Mutating a minibinder against a VOC domain-containing protein

The target is a VOC domain-containing protein, or possibly one domain of it, with the sequence: MIEALHHIQIAMPKGQEDIARDFYCGILGFVEVPKPDVLQGRGGVWFEAGQVRLHLGVEDPFVPAKKAHPGFQVASLDKVVRELRAHDLEVSGGDDLPDLKRVYIADPFGNRIELLELL

The starting design is a minibinder of 70 residues: MREEGERFLKEIIEEAERKFKSREDFLEFRGSALRLHARFLRYLKKAESEHTARIPLNVFKMQARLALNR

A model of the two together, with the target as the first chain:
């Protein structure tokens, strides 16, 4: 039946791909990957980091989800938080779990992103 | 949206001045708030509608409040 997660898609506003690049590539360290030719003209942008495949798809009108979010694993949460703060991005905390510590951030569009470190 | 963002920036800097005991901590916050406001203005310039113009304003307010309460 289901074997693995292939990719995650979150929404973005029409025409704001450069803002997405500044954040996901410039701050979070994703690299942009090309979309297939058949999808050109729909807007949006595709990113990869390690095994993560992240798609930002245009939704018009755009509204950020209030609760739904991806959770991204990082090697060192403290180091990532320091990097985010160097870009004037503060984190909000969630309850830690026995096996991990985590924080929440918002992307430029108000999407919630969870960042977590396995303990 | 510009006017609302400018009003918010003024208000949150005034609040920070009352909250922080250290001038260094206040100036660090003020620097961050000014940079966040500048980021908001850049993103506002790219908004194509009144609805999408609200998004960068809300993100600016949220980030500034998180920084104030750090």
């Amino acid at each position: 039946m289901i074997e693995a997660l292939h990719h995650i898609q979150i929404a973005m506003p029409k025409g704001q791909e450069d803002i997405a690049r500044d954040f996901y590539c410039g701050i979070l360290g994703f690299v942009e990957v090309p979309k297939p030719d058949v999808l050109q003209g729909r807007g949006g942008v595709w990113f990869e980091a390690g095994q993560v495949r992240l798609h930002l798809g245009v939704e018009d009108p755009f509204v950020p989800a209030k609760k739904a979010h991806p959770g991204f694993q990082v090697a060192s949460l403290d180091k990532v938080v320091r990097e985010l703060r160097a870009h004037d991005l503060e984190v909000s905390g969630g309850d830690d779990l026995p096996d991990l510590k985590r924080v929440y951030i918002a992307d430029p569009f108000g999407n919630r992103i969870e960042l977590l470190e396995l303990l | 949206m510009r006017e609302e963002g400018e009003r918010f920036l003024k208000e949150i800097i005034e609040e920070a001045e009352r909250k922080f005991k250290s001038r260094e901590d206040f100036l660090e916050f003020r620097g961050s708030a000014l940079r966040l406001h500048a980021r908001f203005l850049r993103y506002l310039k790219k908004a194509e509608s009144e609805h999408t113009a609200r998004i960068p304003l809300n993100v600016f307010k949220m980030q500034a409040r998180l920084a104030l309460n750090r």

The site is built largely from target loops. One part is acidic, with Asp88 and Glu90 lying near Arg85, His87 and Leu89. The other is mostly nonpolar and includes Ile19, Phe62, Ala106, Pro108 and Phe109. The binder meets both parts with its second and third helices.

All structures and effects described here come from computation, and none has been measured in an experiment. Each mutant is made from the baseline, meaning the best design so far, and is compared with it.

1. Changing histidine 51 to asparagine gives a mutant that is predicted to bind far more weakly. In the starting design His51, on helix 3, hydrogen bonds to the backbone of the target's Phe62. Asparagine can also form hydrogen bonds, though with a shorter reach. The mutant cannot be placed reliably on the target, so its contacts offer no explanation, and the baseline stays as it is.

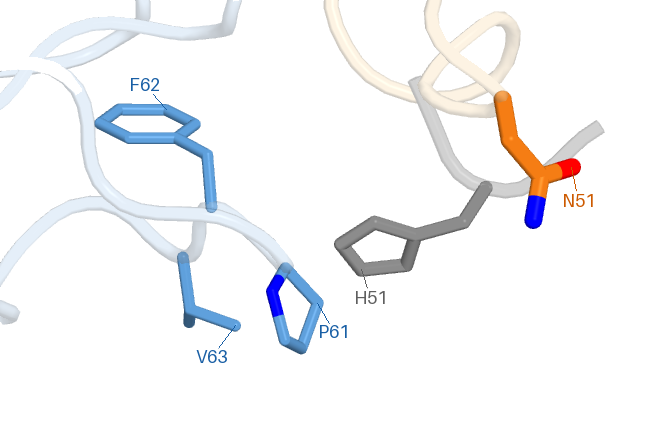
Histidine 51 to asparagine, laid onto the baseline pose, with the old side chain in gray, the new one in orange and the target's Pro61, Phe62 and Val63 in blue. In every panel, a dashed line is a polar contact in that particular model; the text goes by what most predictions agree on, which may be fewer bonds.

2. With threonine 52 to valine and methionine 62 to arginine, both on helix 3, the design is predicted to bind much more weakly. Thr52 only grazes the target's Pro13 and Gln16, while Met62 rests against its Ala106. No dependable pose emerges for the mutant. A charged arginine may sit poorly against a small nonpolar residue, but its effect cannot be separated from the loss of the threonine hydroxyl. Neither mutation is kept.

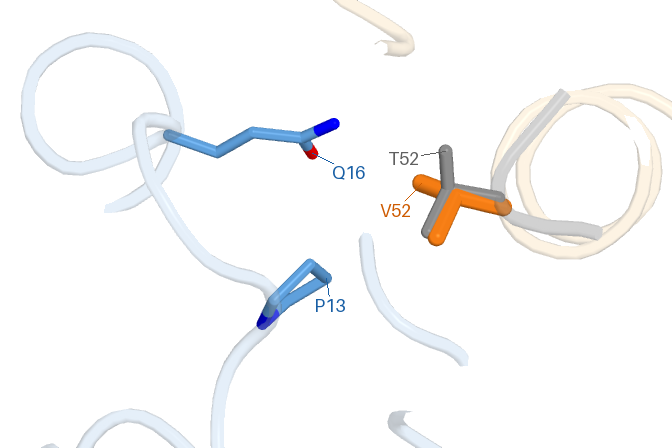
Threonine 52 to valine, with the target's Pro13 and Gln16.

3. The mutant carrying glutamate 48 to aspartate and isoleucine 55 to methionine is predicted to bind more weakly. Glu48, in a binder loop, brushes the target's Lys14 and Gly15, whereas the shorter aspartate makes no lasting contact. Ile55, on helix 3, lies against the target's Phe62 and Phe109. The mutant docks differently, with Met55 against target residues Ile27, Glu83 and His87. A flexible methionine may hold the aromatic patch less well than a branched isoleucine, although either mutation could cause the shift. Both are dropped.

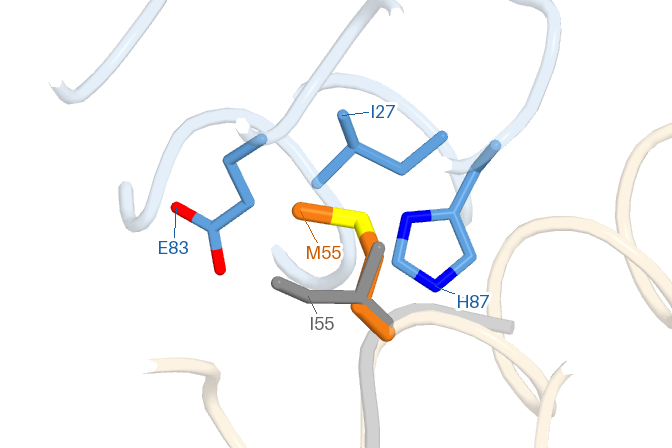
Isoleucine 55 to methionine, with the old binder laid onto the new pose beside the target's Ile27, Glu83 and His87.

4. Mutating leucine 34 to glutamate leaves a design predicted to bind far more weakly. Leu34 is on helix 2 and has no persistent contact with the target, so no lost interface contact explains why the mutant lacks a convincing pose. One possibility is that the leucine supports the binder's own fold, which a charged side chain could disturb. The baseline keeps Leu34.

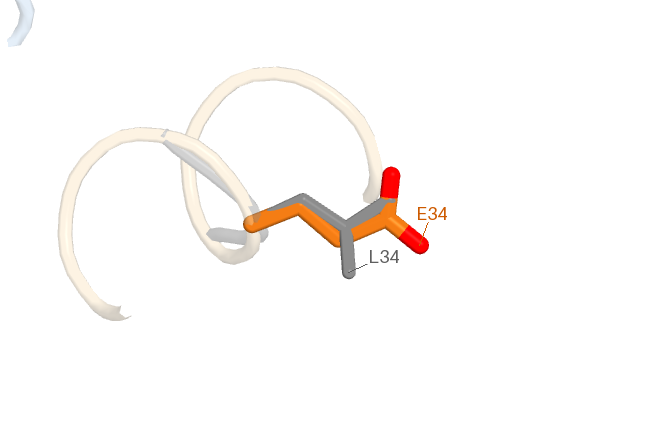
Leucine 34 to glutamate, laid onto the baseline pose, with no target residue near enough to be drawn.

5. When arginine 35 to alanine is paired with valine 59 to tyrosine, the mutant is predicted to bind much more weakly. Arg35, on helix 2, lies against the target's Asp88 and forms a salt bridge with it. Val59, on helix 3, skims the target from Asp107 to Gly110. Alanine cannot make the salt bridge, and tyrosine may be too large for the space that valine occupies. Either could explain why the mutant's placement is uncertain, and both are discarded.

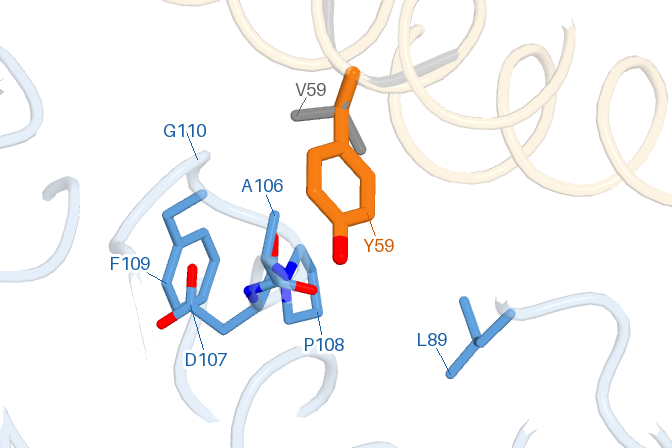
Valine 59 to tyrosine, laid onto the baseline pose, with the target's Leu89 and Ala106 through Gly110.

6. After the single mutation alanine 67 to tyrosine, the design is predicted to bind far more weakly. Ala67 sits late in helix 3 and makes only glancing contact with the target's Glu90. The mutant has no trustworthy pose to inspect, but a plausible inference is that a large ring crowds the target where a methyl group fits. Alanine stays.

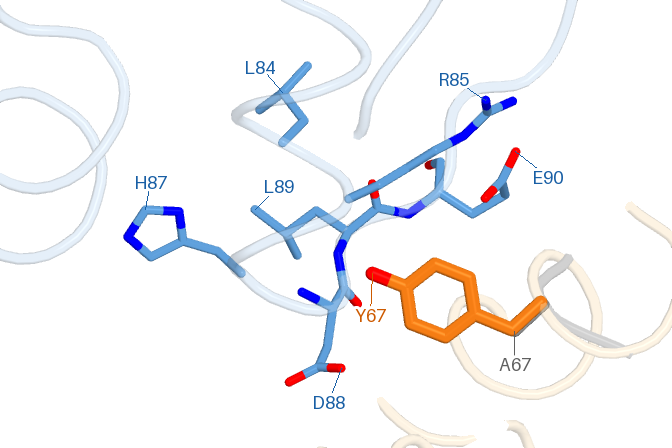
Alanine 67 to tyrosine, laid onto the baseline pose, with target residues including Arg85, Asp88 and Glu90.

7. Arginine 39 to glycine and glutamine 63 to phenylalanine together yield a mutant predicted to bind much more weakly. Both original residues hydrogen bond to the target's backbone, Arg39 from helix 2 to His87 and Gln63 from helix 3 to Glu90. Gln63 also leans on the target's Leu89. Neither replacement has a side chain that can make such bonds, and glycine tends to destabilize a helix. These losses may be why no clear binding mode appears, and the pair is rejected.

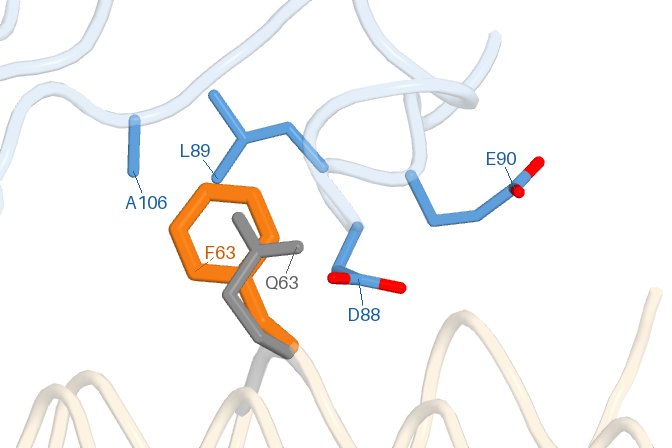
Glutamine 63 to phenylalanine, laid onto the baseline pose, with the target's Asp88, Leu89, Glu90 and Ala106.

8. A mutant with leucine 36 to alanine and isoleucine 55 to glutamate is predicted to bind far more weakly. In the baseline, Leu36 on helix 2 contacts the target's Asp88, and Ile55 covers its Phe62 and Phe109. The mutant finds no reliable position. Putting a carboxylate against those rings would probably cost it water without supplying a charged partner, though the smaller side chain at 36 may also contribute. The starting design remains the baseline.

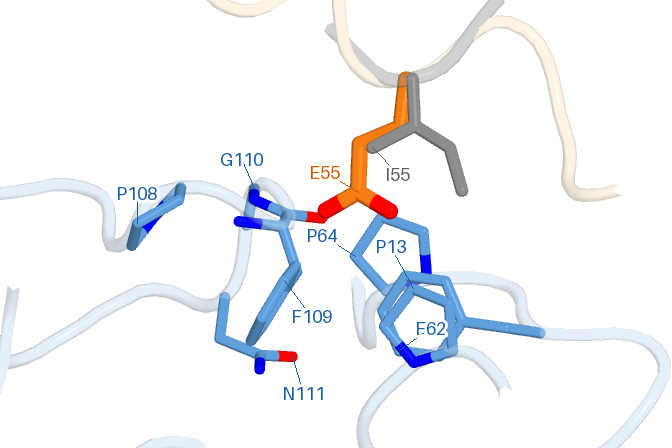
Isoleucine 55 to glutamate, laid onto the baseline pose, with target residues including Phe62, Pro64 and Phe109.

9. Combining serine 32 to arginine with histidine 51 to asparagine gives a design predicted to bind more tightly. Ser32, on helix 2, hydrogen bonds to the target's Asp88. Arg32 lies against that aspartate, forms a salt bridge with it and reaches the backbone of the target's Arg85 with a hydrogen bond. Asn51 has no steady contact here, so the bond to the target's Phe62 is lost, while the binder's Ile55 gains contact with the target's Pro64. Since Asn51 alone is unfavorable in mutant 1, the gain most likely comes from placing a long, positive side chain at the acidic patch. Both mutations enter the baseline.

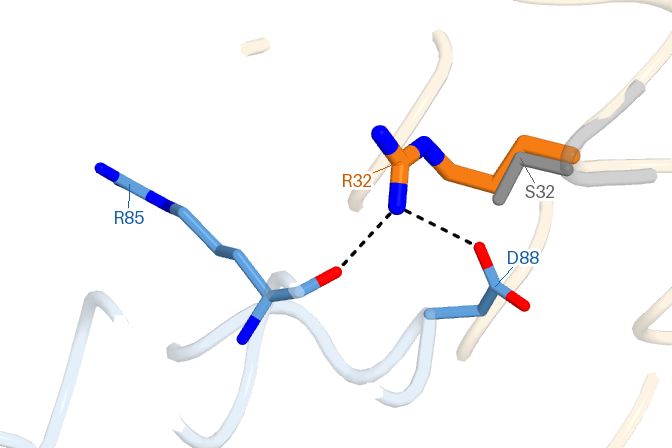
Serine 32 to arginine, with the target's Arg85 and Asp88.

10. With glutamine 63 to tyrosine and leucine 66 to lysine, both on helix 3, the mutant is predicted to bind more weakly. Tyr63 still touches the target's Leu89 and also lies against Glu90, but its hydrogen bond goes to the backbone of Ala106 instead of Glu90. Leu66 rests on the target's Glu90 and Ser92, and Lys66 keeps the former contact while hydrogen bonding to the serine. The new contacts look reasonable and do not clearly explain the decline. Neither mutation is carried forward.

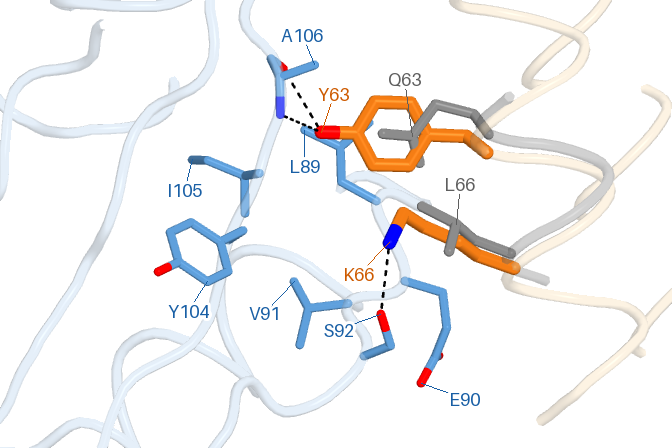
Glutamine 63 to tyrosine and leucine 66 to lysine, with target residues including Leu89, Glu90, Ser92 and Ala106.

11. Changing isoleucine 55 to threonine produces a mutant predicted to bind far more weakly. In the baseline, Ile55 nestles against the target's Phe62, Pro64 and Phe109, and with threonine the binder has no well-defined pose. Threonine keeps the branched shape but is smaller and carries a hydroxyl. Because this mutation is made alone, it is good evidence that the patch favors nonpolar bulk. Ile55 is retained.

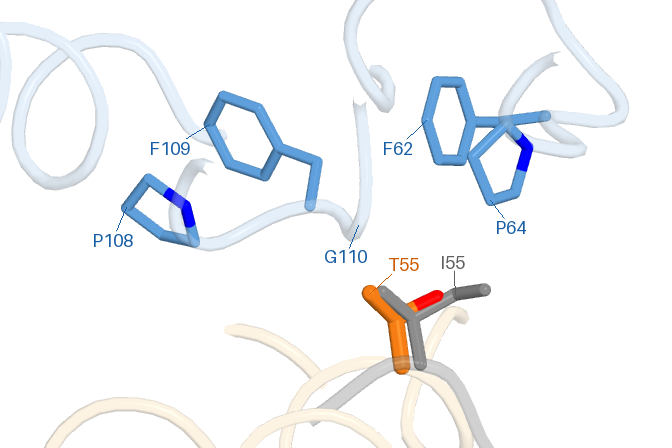
Isoleucine 55 to threonine, with target residues including Phe62, Pro64 and Phe109.

12. The mutant with aspartate 25 to glutamate and leucine 36 to glutamine, both on helix 2, is predicted to bind more tightly. Position 25 has no lasting target contact before or after. Where Leu36 simply touches the target's Asp88, Gln36 hydrogen bonds to that residue's backbone and to Glu90. The binder's Arg32 gains a salt bridge to Glu90, and its Arg39 adds a hydrogen bond to the Asp88 backbone and contact with the target's Leu89. In exchange, Arg32 loses its packing against Asp88, as does the binder's Gln63 against Leu89. An amide plausibly suits this polar surface better than leucine, although a contribution from Glu25 cannot be excluded. Both mutations join the baseline.

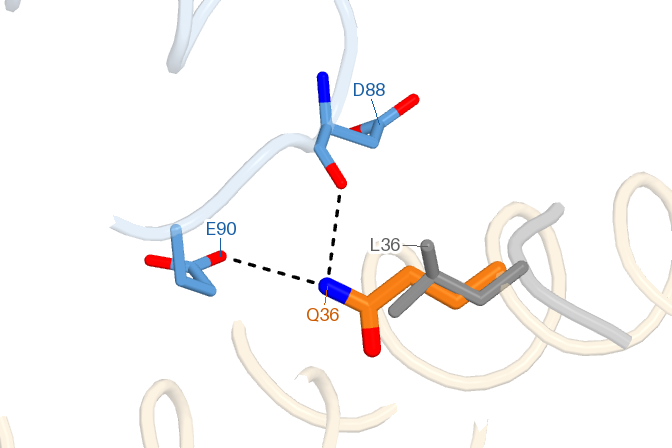
Leucine 36 to glutamine, with the target's Asp88 and Glu90.

13. Glutamine 36 to arginine, together with tyrosine 43 to valine, gives a design predicted to bind much more weakly. The mutant cannot be docked with confidence. Arginine complements the local charge, but it may not reproduce the hydrogen bonds from Gln36 to the target's Asp88 and Glu90. Farther along helix 2, valine probably cannot span the target's Ile19 and Pro108 as the ring of Tyr43 does. The two effects cannot be separated, and the baseline is unchanged.

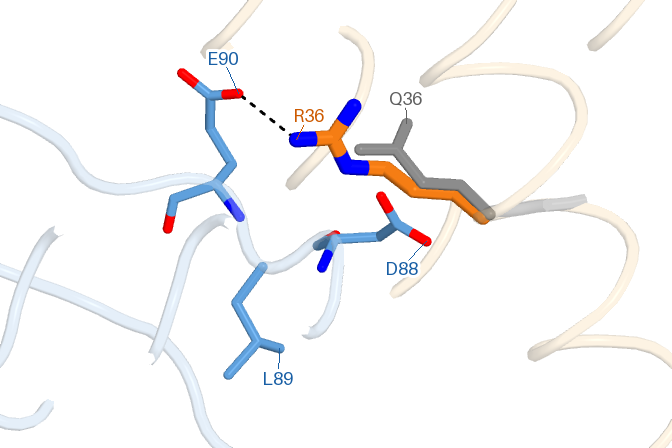
Glutamine 36 to arginine, with the target's Asp88, Leu89 and Glu90.

14. With isoleucine 55 to methionine and alanine 67 to aspartate, the binder is predicted to bind far more weakly. Its position on the target is unresolved. Methionine may fit the target's Phe62, Pro64 and Phe109 less snugly than isoleucine. Ala67 now lies against the target's Glu90, so an aspartate there could also bring like charges together. Both mutations are set aside.

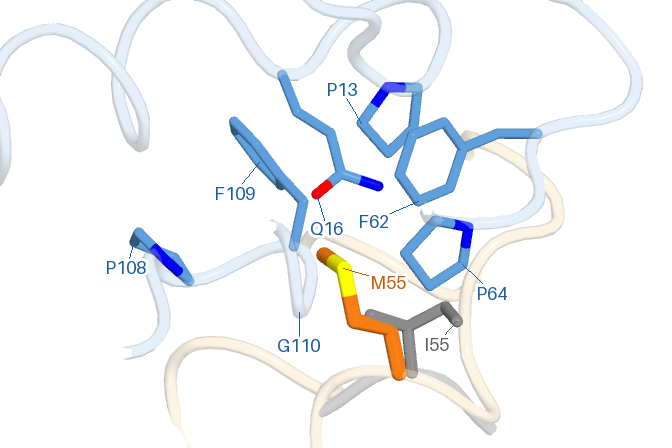
Isoleucine 55 to methionine, laid onto the baseline pose, with target residues including Phe62, Pro64 and Phe109.

15. The pairing of isoleucine 55 to serine and arginine 70 to tyrosine makes a mutant predicted to bind much more weakly. Ser55 touches the target's Phe109 and hydrogen bonds to its backbone, but no longer reaches Phe62 or Pro64. At the binder's C terminus, Tyr70 keeps contact with the target's Arg85 and removes a close approach of positive charges. The binder's Thr52 and Gln63 also gain contact with the target's Pro13 and Leu89, respectively. The lost nonpolar packing at 55 probably outweighs these apparent gains, though neither mutation is tested alone. Neither is kept.

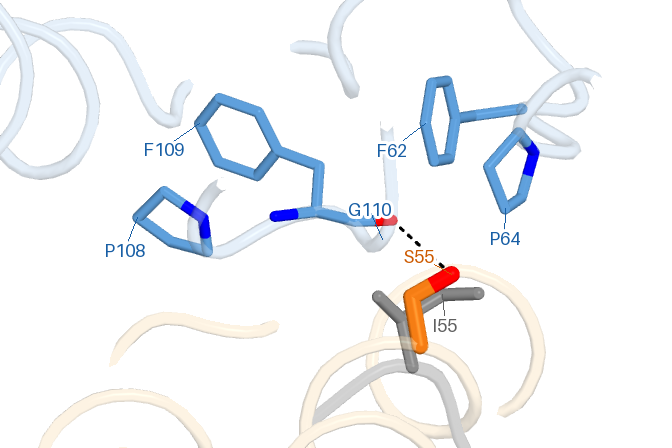
Isoleucine 55 to serine, with target residues including Phe62, Pro64 and Phe109.

16. Mutating proline 56 to phenylalanine gives a design predicted to bind far more tightly. Pro56, on helix 3, makes no sustained contact, whereas Phe56 lies against the target's Gln16, Ile19 and Phe109. Nearby, the binder's Lys46 gains a backbone hydrogen bond to Gln16, and its Thr52 settles against the target's Pro13 and Gln16, while its Leu66 loses contact with the target's Ser92. The ring appears to extend the nonpolar contact made by the neighboring Ile55, and removing a proline may also steady the helix. This mutant becomes the baseline.

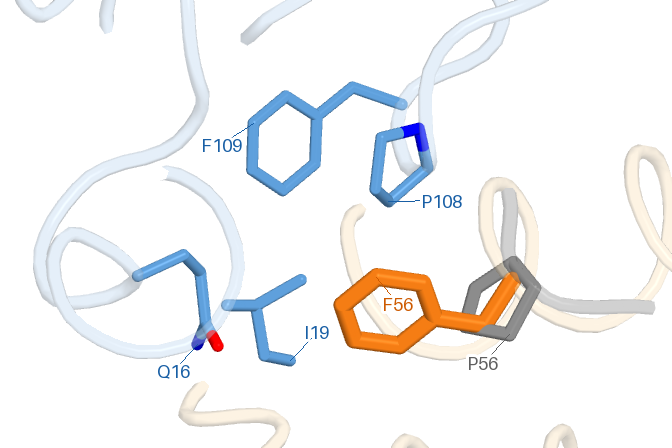
Proline 56 to phenylalanine, with the target's Gln16, Ile19, Pro108 and Phe109.

The best design is mutant 16, which carries Glu25, Arg32, Gln36, Asn51 and Phe56 and is predicted to bind far more tightly than the starting design. Its sequence is: MREEGERFLKEIIEEAERKFKSREEFLEFRGRALRQHARFLRYLKKAESENTARIFLNVFKMQARLALNR

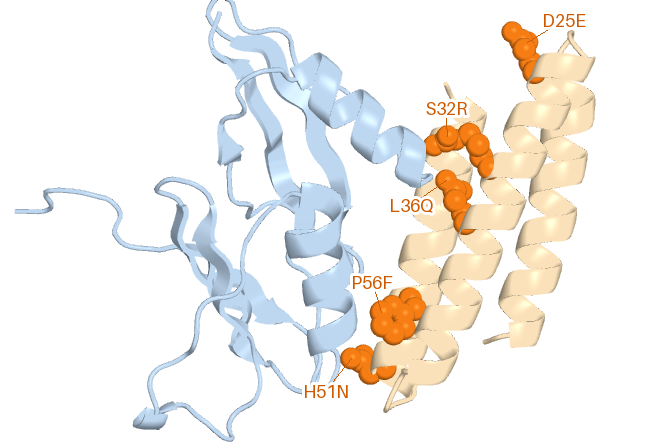
The whole final complex, with the target in pale blue, the binder in pale orange and the side chains that differ from the start as orange spheres.

At the target's nonpolar patch, the predictions favor a branched hydrophobic isoleucine at binder position 55 and an aromatic ring at 56, both touching the target's Phe109. The binder's Tyr43, Thr52, Val59 and Met62 add packing around them. Its Asn51 hydrogen bonds to the backbone of the target's Phe62 in the final model, but nothing shows it to be better than histidine.

Around the target's Asp88 and Glu90, the predictions favor positive charge and hydrogen bond donors on the binder: arginines at 32 and 35 for salt bridges, and Gln36, Arg39 and Gln63 for bonds to the target's backbone.

They disfavor a small polar residue at binder position 55, a bulky ring at 67 and a negative charge in place of Leu34, even though that leucine lies outside the interface. On the less certain evidence of paired mutations, they also argue against methionine at 55, acidic residues at 55 or 67, and removing the side chains that bond to the acidic patch.